# Side chain by side chain: an antibody Fv against a HicB-like antitoxin

The surface covered by this antibody ran from a patch of β-strands, across a helix, and out to loops rich in lysine. It belonged to a HicB-like antitoxin domain-containing protein from Lactobacillus.

The target sequence: MNHKIVTYPAIFKPLENDVYVISFPDVKGAITEGQGLKDAMKMAADTLASRLYNKEKLPKSSNPKDIKTADDGSFVASVSADLTEAYRDRIDYQI

The starting Fv: VH: QVQLVQSGAEVKKPGASVKVSCKASGYTFLLHEINWVRQAPGQGLEWMGDISPYHDDTQYDKKFQGRVTMTRDTSISTAYMELSRLRSDDTAVYYCARFGFPVSGVDPRAVWGQGTTVTVSS VL: DIQMTQSPSFLSASVGDRVTITCRASQGVDNDLAWYQQKPEKAPKRLIYAASNLESGVPSRFSGSGSGTEFTLTISSLQPEDFATYYCQQLEFLPFTFGQGTKLEIK

In silico complex, binder last:
Amino acid sequence: MNHKIVTYPAIFKPLENDVYVISFPDVKGAITEGQGLKDAMKMAADTLASRLYNKEKLPKSSNPKDIKTADDGSFVASVSADLTEAYRDRIDYQI
Amino acid sequence: QVQLVQSGAEVKKPGASVKVSCKASGYTFLLHEINWVRQAPGQGLEWMGDISPYHDDTQYDKKFQGRVTMTRDTSISTAYMELSRLRSDDTAVYYCARFGFPVSGVDPRAVWGQGTTVTVSS
Amino acid sequence: DIQMTQSPSFLSASVGDRVTITCRASQGVDNDLAWYQQKPEKAPKRLIYAASNLESGVPSRFSGSGSGTEFTLTISSLQPEDFATYYCQQLEFLPFTFGQGTKLEIK
Repeated sequence: MNHKIVTYPAIFKPLENDVYVISFPDVKGAITEGQGLKDAMKMAADTLASRLYNKEKLPKSSNPKDIKTADDGSFVASVSADLTEAYRDRIDYQI
Repeated sequence: QVQLVQSGAEVKKPGASVKVSCKASGYTFLLHEINWVRQAPGQGLEWMGDISPYHDDTQYDKKFQGRVTMTRDTSISTAYMELSRLRSDDTAVYYCARFGFPVSGVDPRAVWGQGTTVTVSS
Repeated sequence: DIQMTQSPSFLSASVGDRVTITCRASQGVDNDLAWYQQKPEKAPKRLIYAASNLESGVPSRFSGSGSGTEFTLTISSLQPEDFATYYCQQLEFLPFTFGQGTKLEIK
């Protein structure tokens, strides 16, 4: 079985108390938050999957180097999601 | 309780400007874009634009051709829409709204303000 | 701009009827479509998002389907409180246009 894996750059903005707000410039509505970096990466991957699992046409992925960040501790990281798994998880749950 | 509460009704003359406020409560303001939608009497819904509180980025429908400015003040969780050089056909109810998606850690519910009636008459 | 065309513009039906409203996009919008209900003097209320997802608190008699250019909103058994105007909206391409609306009257 071949899984559809997608990768998109995300901007991680650090806030107080080790909170991160994460946004995907290429994916509309893909914004979330996490407590600590490990949780933030998990929330980012889940967000990407949630927005894309049932898309017939995927948005183009930007080159991470082309993404500008504010001078506030923000950084860019690539985030991957398994859309085959995401689709099955959401369709099976609906049944 | 998630709410968007808008400023009160306005009566304006042609050529004036109006600025409508939209105060958010009950959620993390940075997590949702604020959309502005208007509805002229007896007419359908018309999307005007949106603002990302996170990025302070705006997107406008070109039909408002430099007449609209959308801003926000994150310190008071408030978005604003200003429409200048008003015409009689700008008479409408103006709504702010957040549109949500089911993502982890974010409330997906759509929420609309109560609407602000703007009347433009001479 | 993407044109969103609803059919019919006006619909009269009886309590208990199955009602279908369609929305056609002038270009493919994937699944980025929402359905709204609006009653007179009220803000719109979202019923369906991402073409087929039911908003929390919306009765299960409402359902949405479709992708690309053709979408439907179905009310499986019409109730008196369903008298309203219904709008679709695409959220794939700027500007995020609405359909012209479908006014549903109860016989």

All structures and effects on binding described here were computed, and none was measured in an experiment. Numbering is sequential along each chain, and antibody residues are marked VH or VL.

At the start, CDR-H1 and CDR-H2 lay against the strands, CDR-H3 reached the helix at target T47 and R51, and VL met the loop around target K55. Each mutant was made from, and compared with, the best design so far, called the parent.

## VH S104R

VH S104, in CDR-H3, made a backbone hydrogen bond to target T32. With arginine there, the Fv was predicted to hold the target more loosely than the parent did. The mutant could not be placed reliably, though a long side chain may have been hard to fit beside the helix.

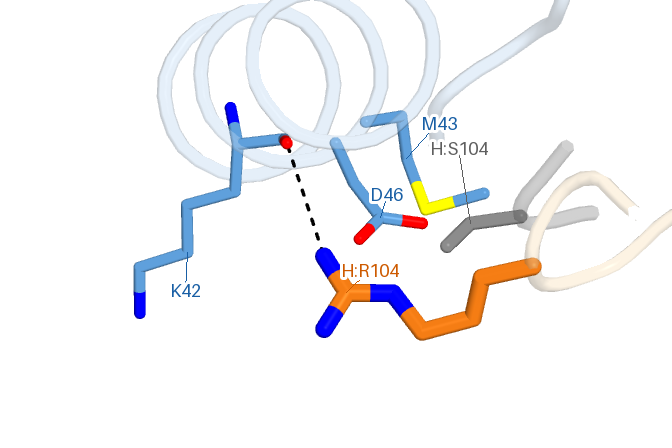
VH S104R near target K42, M43 and D46, with the old side chain in gray, the new one in orange and target residues in blue. Dashes in these pictures mark polar contacts in a single prediction; the discussion ignores those that don't recur across predictions.

## VH S104E

The same serine, bonded through its backbone to target T32, became glutamate. Predicted binding fell far below the parent's, again without a trustworthy pose. Since both charges fared badly, size was a plausible problem, perhaps compounded here by repulsion from target D46.

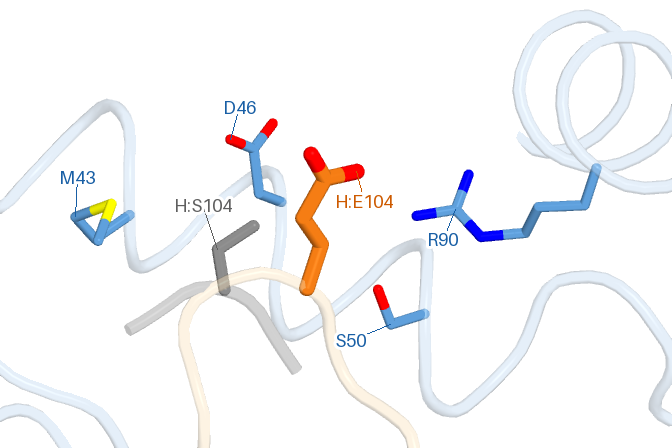
VH S104E laid onto the parent's pose, with target M43, D46, S50 and R90.

## VH L31F

VH L31, in CDR-H1, rested against target strand residues T32 and E33. Phenylalanine was a large loss for predicted binding. Its contacts were uncertain, but a rigid ring may not have fitted the space that leucine occupied.

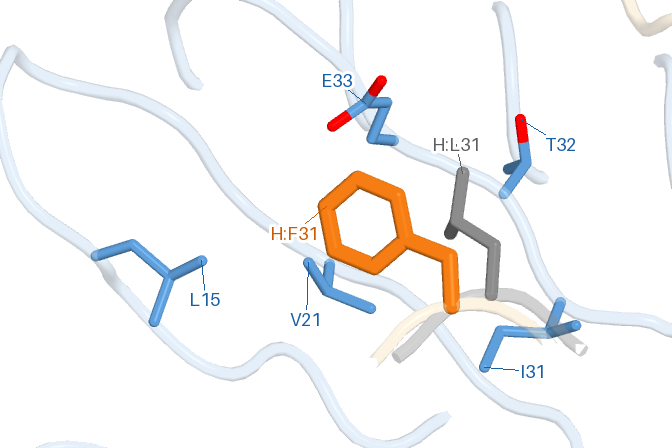
VH L31F overlaid on the parent's pose, near target V21, T32 and E33.

## VH T28V/V103H

VH T28 grazed target E33 from CDR-H1, while VH V103 in CDR-H3 packed against target T47 and R51. After both mutations, the modelled grip was looser than the parent's. No dependable pose emerged, and neither mutation could be blamed alone.

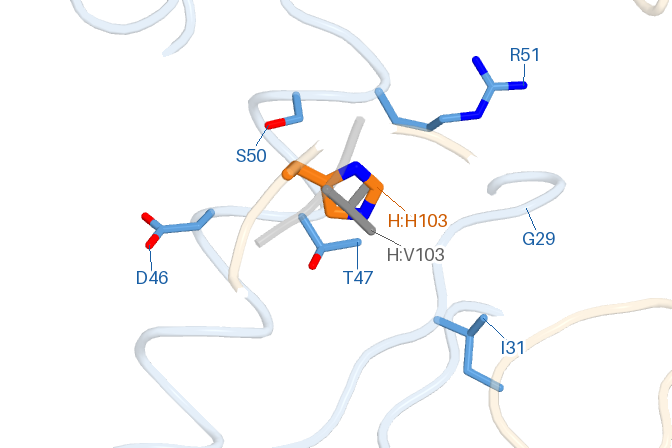
VH V103H near target D46, T47, S50 and R51.

## VH Y54Q

VH Y54, in CDR-H2, lay across target K13, V21, S23 and I31 and hydrogen-bonded to the V21 backbone. With glutamine, computed binding went down. The mutant's placement was unclear, but it may have surrendered the ring's packing with nothing to compensate.

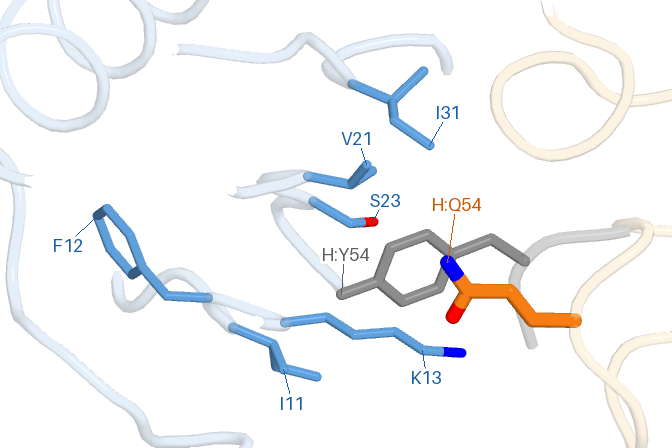
VH Y54Q laid onto the parent's pose, with target K13, V21, S23 and I31.

## VH S104P

Proline replaced VH S104, whose contact was the backbone bond to target T32. This was a predicted gain, and the mutant became the parent.

VH P104 kept that bond and added packing against helix residues D46 and T47 of the target. Elsewhere, VH L30 picked up target K13 and VH L31 picked up target V21. Proline's compact ring restricts the backbone, so it probably steadied the loop while filling space too tight for arginine or glutamate.

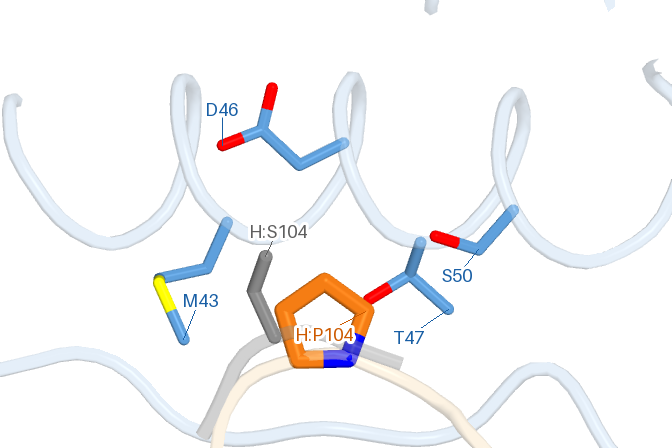
VH S104P beside target M43, D46, T47 and S50.

## VL F93Y

VL F93, in CDR-L3, had no consistent contact with the target. With tyrosine, the Fv was expected to hold on about as tightly as the parent. The new residue brushed target K57, while VH L30 lost its packing on target K13. The added hydroxyl seemed to offer little, and phenylalanine stayed.

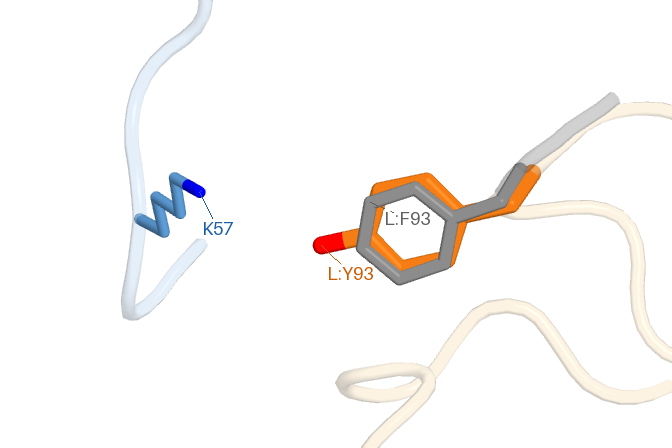
VL F93Y near target K57.

## VH P104G

VH P104, which sat against target D46 and T47 and bonded to T32, became glycine. Predicted binding dropped steeply, and the pose was unresolved. Glycine has no side chain and a very flexible backbone, so the result fitted the idea that proline supplied both packing and stiffness.

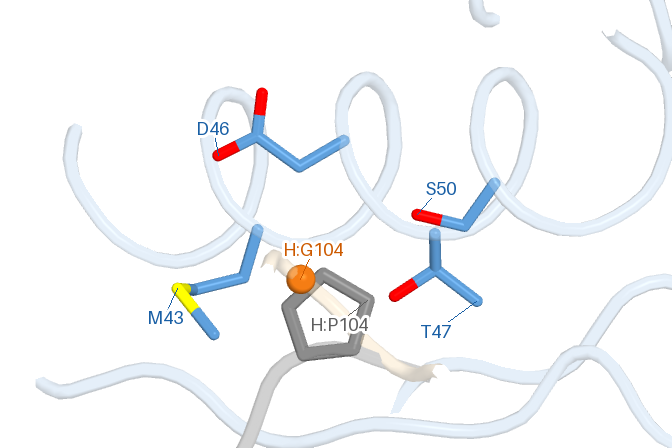
VH P104G beside target M43, D46, T47 and S50.

## VH V106M

VH V106, further along CDR-H3, leaned on target T32. Methionine was a large predicted loss. It only skimmed target I31, the backbone bond from VH P104 to target T32 disappeared, and VH L30 came off target K13. The longer side chain may have pushed the loop out of its seat.

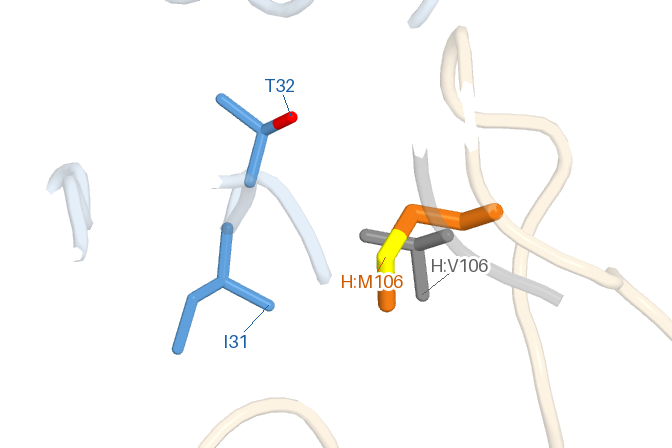
VH V106M with target I31 and T32.

## VL D32E

VL D32, in CDR-L1, formed a salt bridge with target K55. With glutamate, computed binding rose above the parent's, and the mutation was carried forward.

VL E32 bridged to target R51 as well as K55. Glutamate carries the same charge on a side chain one carbon longer, which probably let it reach the helix without leaving the loop.

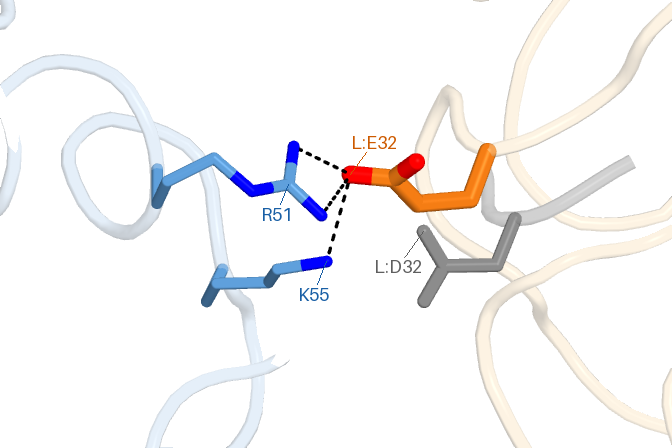
VL D32E with target R51 and K55.

## VH F101M

VH F101, in CDR-H3, packed against target G29 and R51. After the change to methionine, the predicted hold was far looser than the parent's. Methionine touched the same residues, although VH L31 lost target V21. A flat ring can lie broadly against glycine and arginine, and a flexible chain may have been a poor substitute.

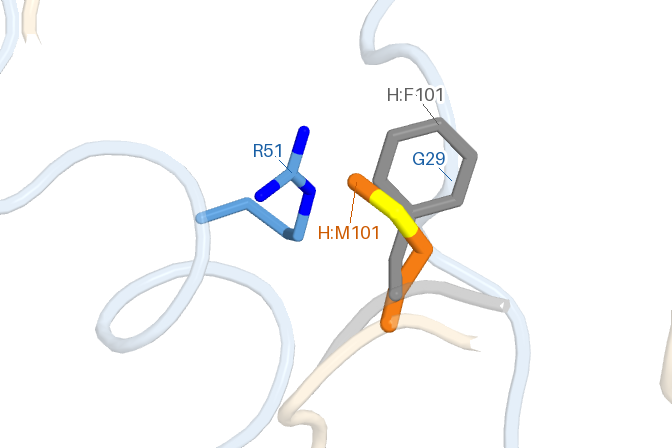
VH F101M with target G29 and R51.

## VH V103M

VH V103, seated against target T47 and R51, became methionine. Modelled binding was sharply down. The mutant kept those contacts and added target S50, so the contacts did not explain the loss. A preference for a short, branched side chain would fit both this result and the earlier mutant containing histidine here.

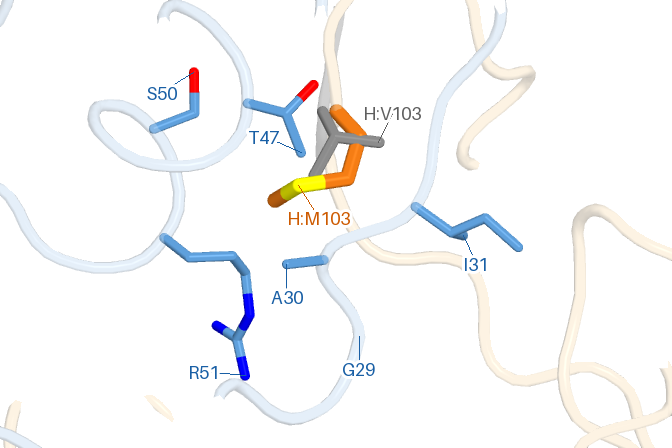
VH V103M near target G29, T47, S50 and R51.

## VH L31V

In this parent, VH L31 touched target V21, T32 and E33. Shortening it to valine was a loss for predicted binding. Valine kept target V21 and E33 but no longer packed on T32. Taken with the phenylalanine result, this suggested that leucine had enough reach without excess bulk.

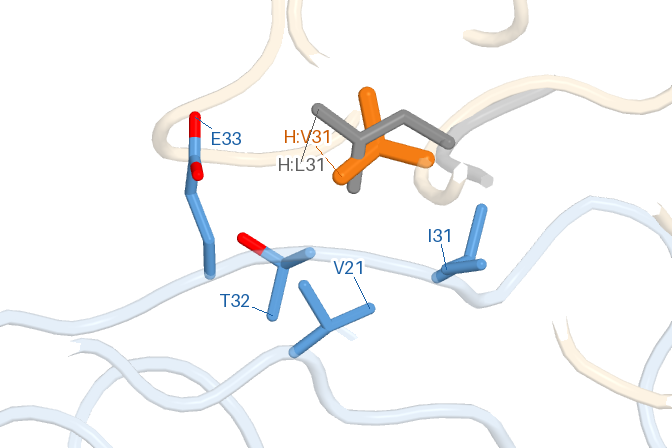
VH L31V with target V21, I31, T32 and E33.

## VL N31S

VL N31, in CDR-L1, had hydrogen-bonded to target N54 at the start but by now only brushed it. With serine, the Fv was predicted to bind about as tightly as the parent. Serine made similarly faint contact, suggesting that little depended on this side chain. Asparagine was retained.

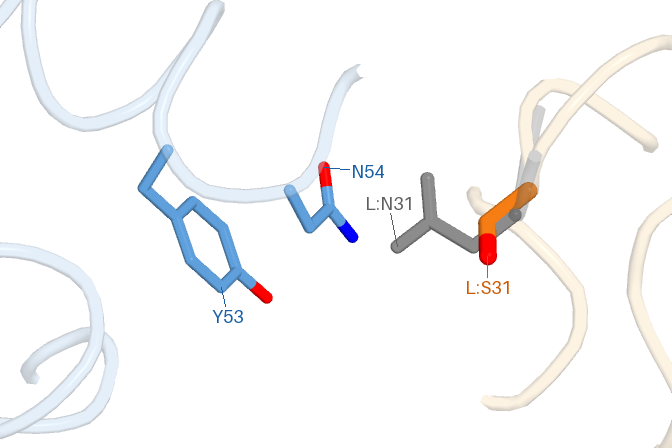
VL N31S near target Y53 and N54.

## VH F101E/VL L94E

VH F101 lay against target G29 and R51, and VL L94 in CDR-L3 against target K28. With glutamate at both positions, computed binding fell far below the parent's.

Both acids found partners: VH E101 formed a salt bridge with target R51 while still touching G29, and VL E94 paired with target K28. Those bridges may not have repaid the lost hydrophobic packing and the cost of stripping water from the charges. The two effects could not be separated, although VH F101M had also pointed to the ring's value.

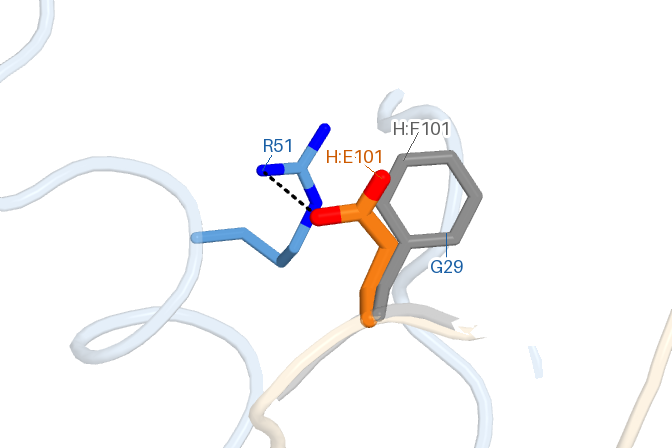
VH F101E with target G29 and R51.

## VH S52N/Y54A

In CDR-H2, VH S52 made no lasting target contact. VH Y54 by now covered target I11, K13, V21 and S23, with hydrogen bonds to the backbone of I11 and K13. The double mutation was a large predicted gain and became the parent.

VH N52 hydrogen-bonded to target S23, VH A54 only grazed target K13, V21 and S23, and VH E33 gained packing against target I31. Removing the ring may have let the loop settle differently, with asparagine anchoring it. Neither mutation was tested alone, and the VH Y54Q result cautioned against assuming that losing tyrosine was enough.

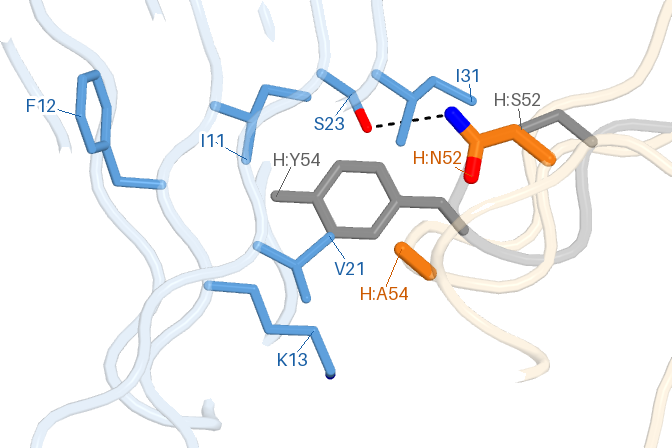
VH S52N/Y54A near target I11, K13, V21, S23 and I31.

## VH H55I

Neighbouring VH H55 packed against target I11 and hydrogen-bonded to target S23. With isoleucine, the Fv was predicted to hold on more tightly than the parent, and the mutation was kept.

VH I55 gave up the hydrogen bond and packed against both residues. With VH N52 already offering the serine a polar partner, a branched hydrocarbon probably made better use of the strand surface.

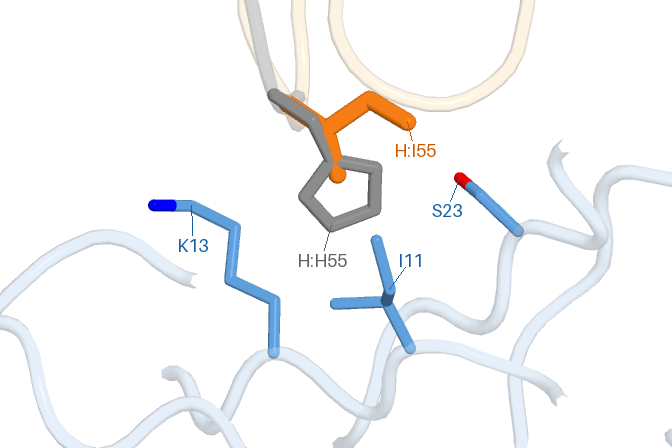
VH H55I with target I11, K13 and S23.

## VL F96Y

VL F96, in CDR-L3, rested against target K28. Tyrosine left predicted binding essentially flat, so the parent was unchanged. The new ring packed on the same lysine, and its hydroxyl apparently added nothing useful.

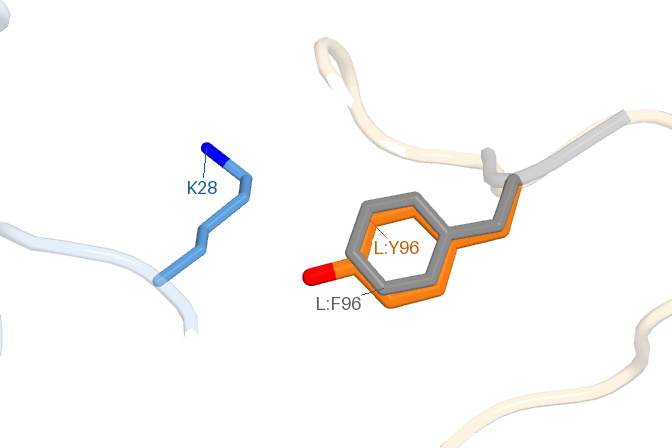
VL F96Y with target K28.

## The design with VH S52N/Y54A/H55I/S104P and VL D32E

The best design of the series carried these five mutations and was predicted to bind far better than the start, with a confidently modelled interface.

Its sequence: VH: QVQLVQSGAEVKKPGASVKVSCKASGYTFLLHEINWVRQAPGQGLEWMGDINPAIDDTQYDKKFQGRVTMTRDTSISTAYMELSRLRSDDTAVYYCARFGFPVPGVDPRAVWGQGTTVTVSS VL: DIQMTQSPSFLSASVGDRVTITCRASQGVDNELAWYQQKPEKAPKRLIYAASNLESGVPSRFSGSGSGTEFTLTISSLQPEDFATYYCQQLEFLPFTFGQGTKLEIK

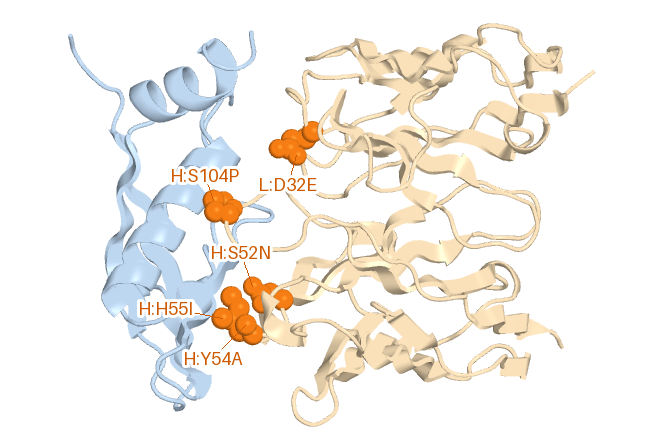
The whole final complex, with the target in pale blue, the Fv in pale orange and the side chains that differ from the start as orange spheres.

## What this target wanted from a binder

Around the helix, the predictions favored a compact, firm CDR-H3: an aromatic VH F101 against target G29 and R51, a small branched VH V103 against target T47 and R51, VH P104 against target D46 and T47, and VH V106 on nearby target T32.

On the strands, they favored aliphatic packing from VH L30, L31 and I55, together with the pairing of a small VH A54 and a VH N52 that hydrogen-bonded to target S23. The basic residues suited acids from VL, with VL E32 spanning target R51 and K55 and VL E92 also pairing with K55. Against target K28, either phenylalanine or tyrosine served at VL 96.

The predictions argued against methionine at VH 101, 103 or 106, long charged residues or glycine at VH 104, and a larger or smaller replacement for VH L31. They also disfavored trading the hydrophobic pair VH F101 and VL L94 for acids, even when salt bridges formed.